# Fitting a nanobody to a helical Nif11 domain

The target, a Nif11 domain-containing protein from Lentisphaerota, presents helices whose aromatic and aliphatic side chains lie among charged ones. A binder has to cover the oily surface while accommodating those polar neighbors.

Target sequence: MSKENIVLFYAHLERDPELRRKAMSFREIYEKQEDVIDAFINFAGKLGYEFTFREFMEHMYSQARERE

Starting nanobody: QVQLVESGGGSVQAGGSLRLSCAASGTTLSEYNLGWFRQAPGKEREGVAALISLIRATYYADSVKGRFTVSLDNAKNTVYLQMNSLKPEDTALYYCAAIRYHRSPSGPFIGVSYWGQGTQVTVSA

Backbone model:
């Protein structure tokens, strides 16, 4: 499930500061937001965490349903 | 102690503009994914706009794309939602949220760390 991959990707970035810095570097490398997003998604996929940006955003938005 | 305080809501005629602010104290917003959400009476809360801090990318719901803009002022520790060309269907209570990765004994997750209390936006035809 893409939700699980998203969480596992973030967990990997937390335990590996060099990977986190690389993920953060894309916005400095690419001028267009679309290119930054593509690089981020491809980077995650190469590490074994497959998801689309739409799925990523849908996961973030799903948190609103549990406001308590 | 962390606090998110929204402001800038109000009543406006269709076609008008409003700028919502969400000022944070007790934490640094640049460390979070930032979202604006809204809830109209009798409807489920929905995501409107987001800023993904890791990559500084913005994302918008289709219903607001091209009309709303999210931005972060790091110096003021405040996230904004600029709302242009407002429509009656934009009428809702608007919330800001700080979202990040969490460790927990039951496993890691991504979730809302803090919610604001909300600010009302009312758009008249």
């Amino acid at each position: 499930m893409s939700k699980e991959n998203i969480v596992l990707f973030y967990a990997h970035l937390e335990r590996d500061p060099e990977l986190r810095r690389k993920a953060m570097s894309f916005r400095e490398i690419y001028e267009k937001q679309e290119d930054v997003i593509d690089a981020f998604i491809n980077f995650a996929g190469k590490l074994g965490y497959e998801f689309t940006f739409r799925e990523f955003m849908e996961h973030m938005y799903s948190q609103a349903r549990e406001r308590e | 102690q962390v606090q998110l305080v929204e402001s800038g809501g109000g009543s406006v005629q269709a076609g008008g503009s409003l700028r919502l602010s969400c000022a944070a104290s007790g934490t640094t917003l640049s460390e979070y994914n930032l979202g604006w959400f809204r809830q109209a009476p009798g409807k489920e809360r929905e995501g409107v706009a987001a800023l993904i801090s890791l990559i500084r990318a913005t994302y918008y719901a289709d219903s607001v794309k091209g009309r709303f803009t999210v931005s972060l002022d790091n110096a003021k520790n405040t996230v904004y939602l600029q709302m242009n060309s407002l429509k009656p269907e934009d009428t809702a209570l608007y919330y800001c949220a700080a979202i990040r990765y969490h460790r927990s004994p039951s496993g890691p997750f991504i979730g809302v760390s803090y919610w604001g209390q909300g600010t009302q936006v009312t758009v008249s035809a």

Numbering is sequential along each chain, rather than by an antibody scheme. All structures and effects come from comparing computed models, not from measurement. Each design is compared with the baseline, the best so far, and its swaps carry forward only if it ranks higher.

## CDR2 and the hydrophobic face

Swapping A to P at position 57 is predicted to impair binding severely. The alanine rests against target Q33 and I37, while the variant cannot be placed reliably. Proline may distort the loop beside binder T58, whose backbone hydrogen-bonds to target Q33.

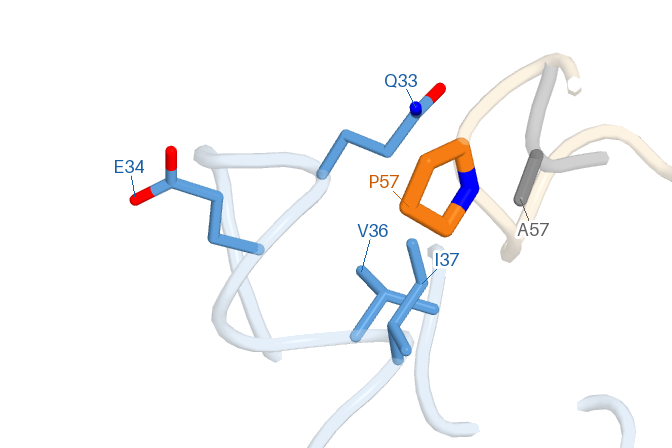
A to P at position 57, overlaid on the earlier pose near target Q33 and I37, with the old side chain gray, the new orange and target residues blue. Dashes in these pictures mark polar contacts in a single prediction; the text follows the consensus of the predictions, so the two can differ.

Combining I to Y at position 55 with R to D at position 56 ranks far lower. The isoleucine meets target V36 and F40, and the arginine lies against the like-charged target R27. No dependable pose emerges to show which swap matters.

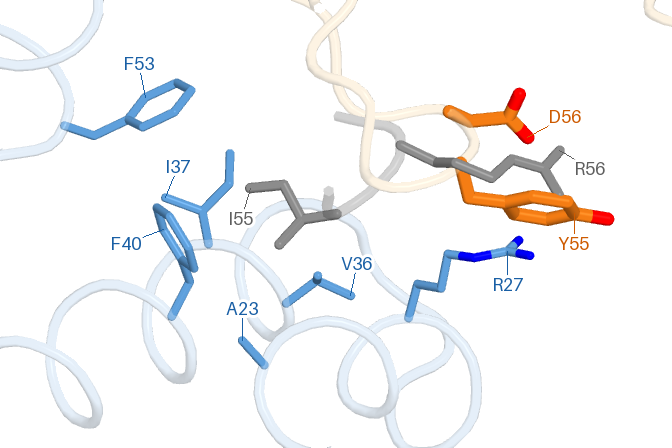
I to Y at position 55 and R to D at position 56, overlaid on the earlier pose near target R27, V36 and F40.

With I to W at position 52, the nanobody is predicted to bind much worse. The isoleucine nestles against target F56 and M57. The variant's placement is uncertain, but an indole plausibly fits this spot poorly.

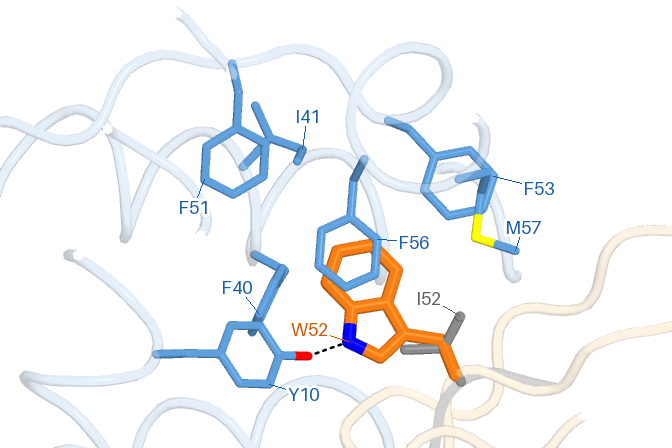
I to W at position 52, near target F56 and M57.

R to L at position 56 leaves predicted binding essentially unchanged. Leucine keeps the contact with target R27 without the like charge, while binder Y59 loses target F53. Any repulsion seems minor or offset.

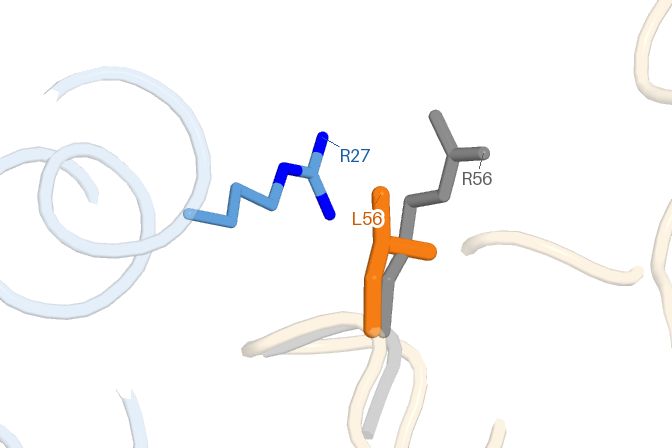
R to L at position 56, beside target R27.

Pairing I to P at position 52 with G to R at position 111 is predicted to diminish binding sharply. The isoleucine lies against target F56 and M57, and the glycine only grazes target Q63. The resulting pose is unreliable, and either swap could disturb its loop.

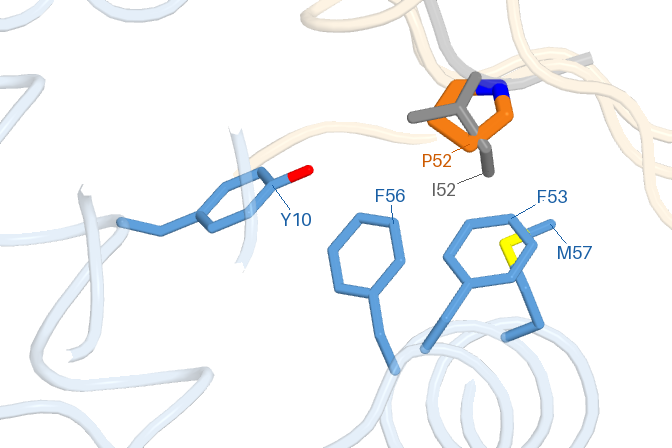
I to P at position 52, near target F56 and M57.

L to F at position 54 ranks lower. The ring keeps leucine's contacts with target A23, M24 and F40 and adds L13 and R20. Broader contact alone does not explain a loss, though the rigid ring may fit less comfortably.

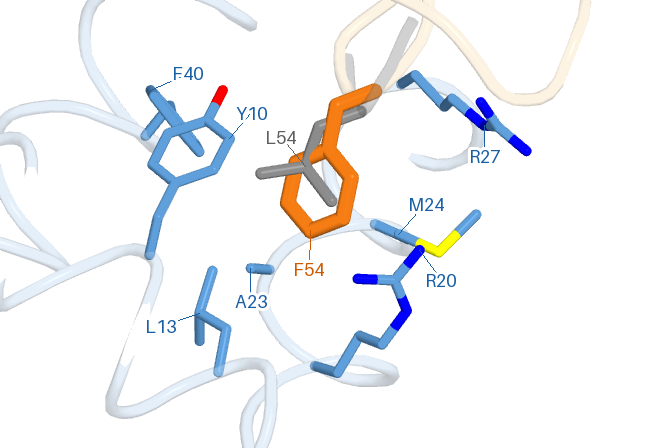
L to F at position 54, among target L13, R20, A23, M24 and F40.

## CDR2 and CDR3 across the helices

Y to H at position 59 is predicted to improve binding, and becomes the baseline. The smaller ring keeps target F53, trading M57 and Y61 for I37. As the pose shifts, binder Y101 leaves target A11 and E14 for V7 and a hydrogen bond to target H59. The gain may come from this wider reseating.

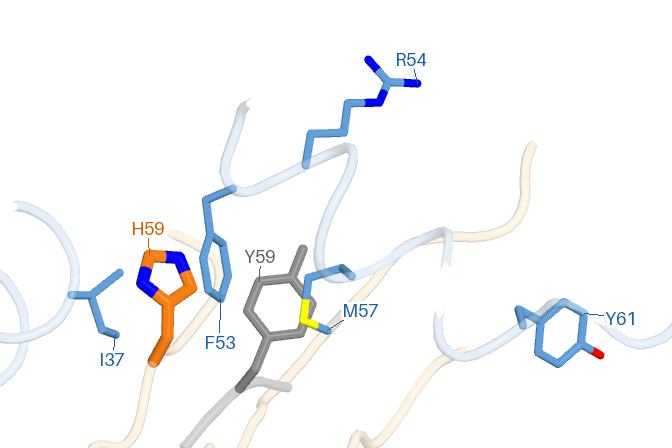
Y to H at position 59, near target I37, F53, M57 and Y61.

I to V at position 110 ranks about level. In this pose either side chain merely brushes target V7, so the missing carbon probably matters little.

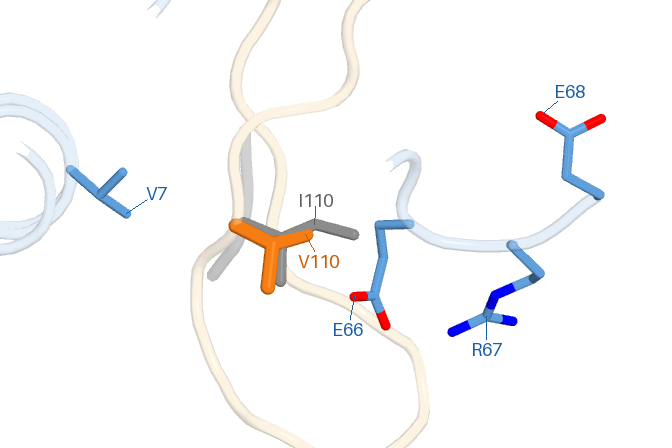
I to V at position 110, near target V7.

Together, I to F at position 55 and R to E at position 56 are predicted to impair binding greatly. Glutamate forms a salt bridge with target R27, while phenylalanine retains target I37 and F40 but loses V36. Pairing the charges is not enough, and neither swap can be singled out.

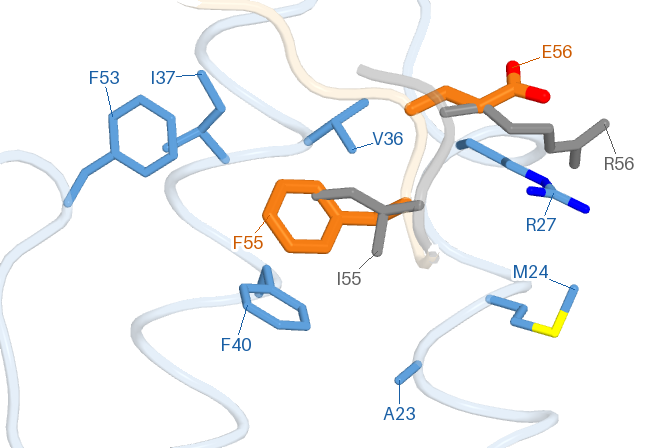
I to F at position 55 and R to E at position 56, near target R27, V36, I37 and F40.

Y to S at position 101 makes no appreciable difference to predicted binding. Serine keeps target Y10 but gives up V7 and the hydrogen bond to target H59. The pose shifts and binder R103 gains a backbone hydrogen bond with target E14, perhaps compensating.

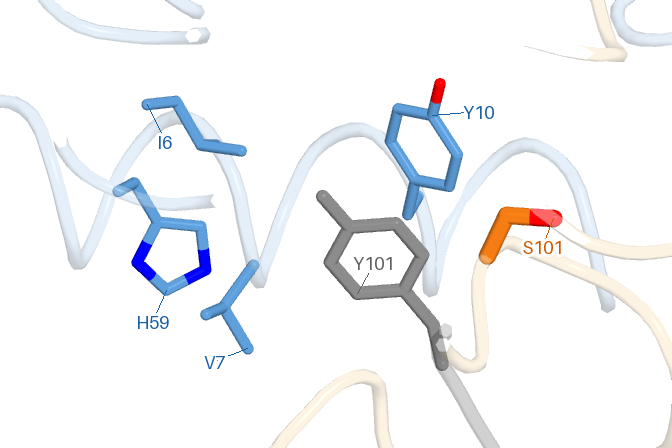
Y to S at position 101, near target V7, Y10 and H59.

A design with I to P at position 52 and I to V at position 99 ranks much lower. Proline keeps target F56 but exchanges F53 for I37. Valine holds target M60 and loses target H59. Shortening both side chains may loosen the hydrophobic fit, despite new contacts elsewhere.

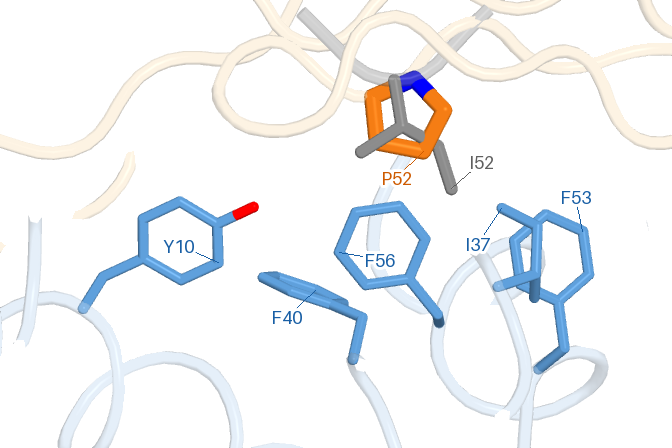
I to P at position 52, near target I37, F53 and F56.

R to G at position 56 with H to Y at position 59 is predicted to bind worse. Glycine scarcely reaches target R27, while tyrosine regains target M57 and Y61. The pose moves, breaking binder Y101's hydrogen bond to target H59 and bringing binder R45 near the like-charged target R67. Either swap could contribute.

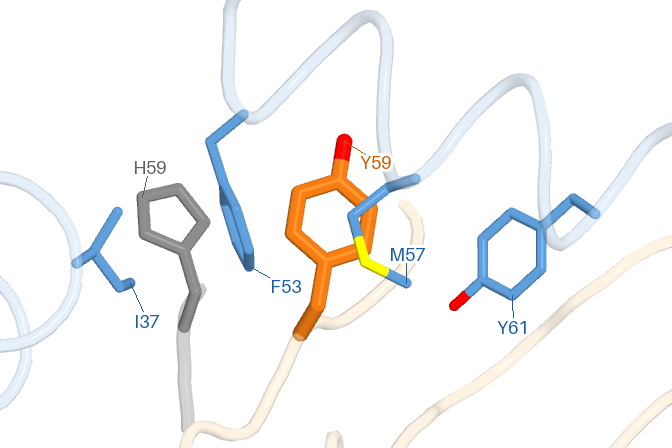
H to Y at position 59, near target I37, F53, M57 and Y61.

Swapping I to V at position 52 and L to Q at position 54 is predicted to diminish binding heavily. Valine still meets target F53 and F56, but glutamine gives up leucine's close fit against target R20, M24 and F40. A polar amide probably suits that patch poorly, although valine may share the cost.

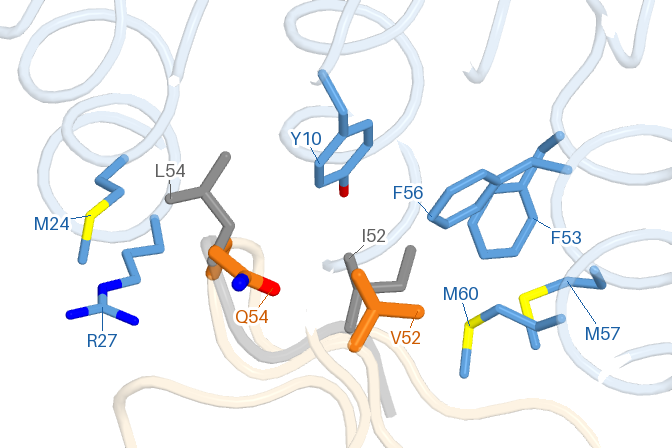
I to V at position 52 and L to Q at position 54, near target M24, R27, F53 and F56.

## The interface rim and the CDR loops

T to D at position 58 plus S to R at position 113 ranks much the same. Aspartate preserves the backbone hydrogen bond to target Q33, which needs no particular side chain. Where serine skimmed target M60 and Q63, arginine hydrogen-bonds to the backbone of target H59, without net benefit.

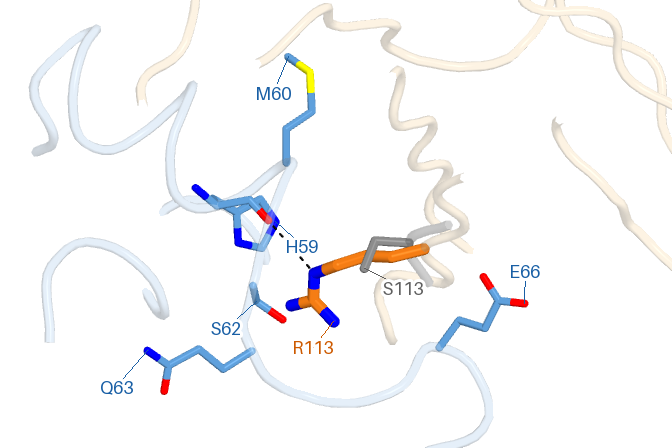
S to R at position 113, near target H59, M60 and Q63.

P to R at position 108 with V to L at position 112 is predicted to boost binding, and both carry forward. Neither position touches the target consistently before or after, but binder R103 gains a salt bridge with target E14. The effect may be indirect, through the shape of CDR3.

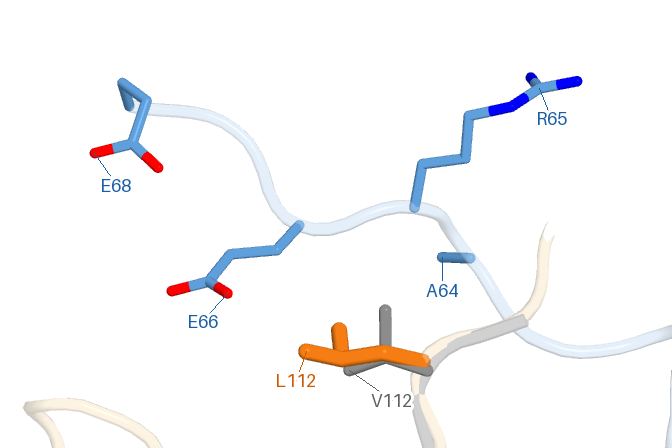
V to L at position 112, with target A64, R65, E66 and E68.

The combination of I to L at position 52 and Y to S at position 101 ranks far lower. Leucine keeps target I37 and F56 but loses F40. Serine loses target Y10, and binder R103's salt bridge disappears. Since this serine was tolerated on the previous baseline, leucine's different branching is the likelier cause.

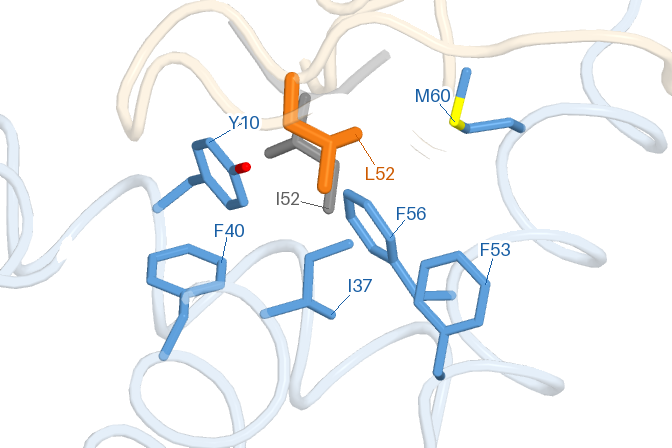
I to L at position 52, near target I37, F40 and F56.

With S to K at position 53 and H to Y at position 59, the design is predicted to bind better, and both swaps are kept. Like serine, lysine has no lasting target contact, while tyrosine keeps target F53 and trades I37 for M57. Binder I52 gains target F53, and binder R56 hydrogen-bonds to the backbone of target M24. Histidine ranked higher earlier, so the preference at 59 appears to depend on context.

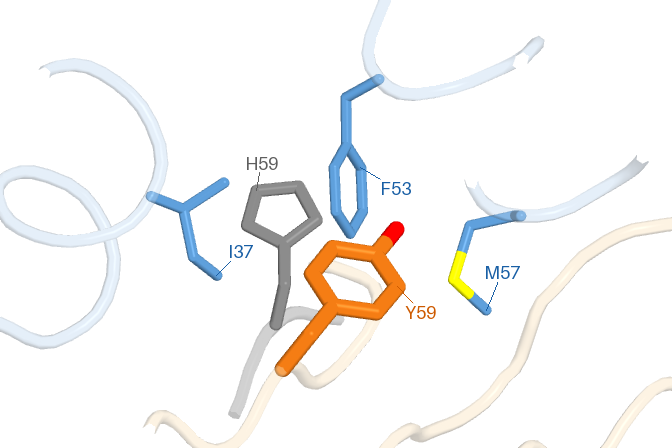
H to Y at position 59, near target I37, F53 and M57.

## The whole interface

This last design is the best overall, ranking far above the start with a confidently predicted interface. It differs by K53, R108 and L112, with binder position 59 back to tyrosine.

Final nanobody: QVQLVESGGGSVQAGGSLRLSCAASGTTLSEYNLGWFRQAPGKEREGVAALIKLIRATYYADSVKGRFTVSLDNAKNTVYLQMNSLKPEDTALYYCAAIRYHRSPSGRFIGLSYWGQGTQVTVSA

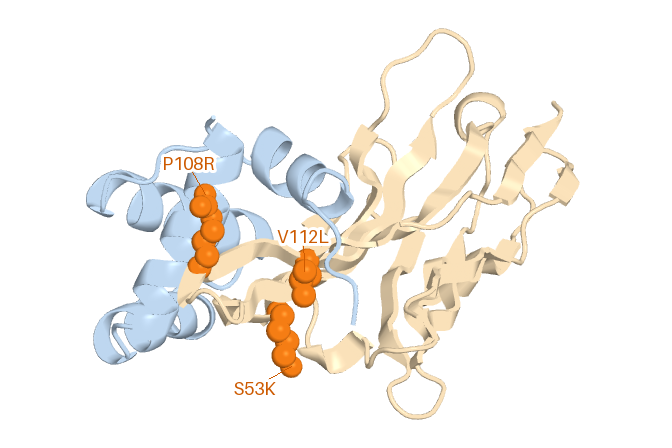
The final complex, with the target pale blue, the binder pale orange and side chains that differ from the start as orange spheres.

The predictions favor an aliphatic CDR2 core: binder I52 against target I37, F53 and F56, binder L54 against target M24 and F40, and binder I55 and A57 against target V36 and I37. Every design replacing one of these ranks lower, though often with a second swap present. Binder position 59 suits histidine or tyrosine beside target F53, depending on its surroundings.

Binder F37, I99 and W115 cover the patch around target M60 and Y61, while binder Y101 and F109 flank target Y10. Salt bridges line the edge, including binder R56 to target E28 and binder R103 to target E14. Swaps with little direct contact also merit exploring, as both rounds that introduced them into the final design rank higher.

The models argue against large rings at binder positions 52 and 54, proline at 57, and relying on an acidic partner for target R27 at the expense of the neighboring hydrophobic fit.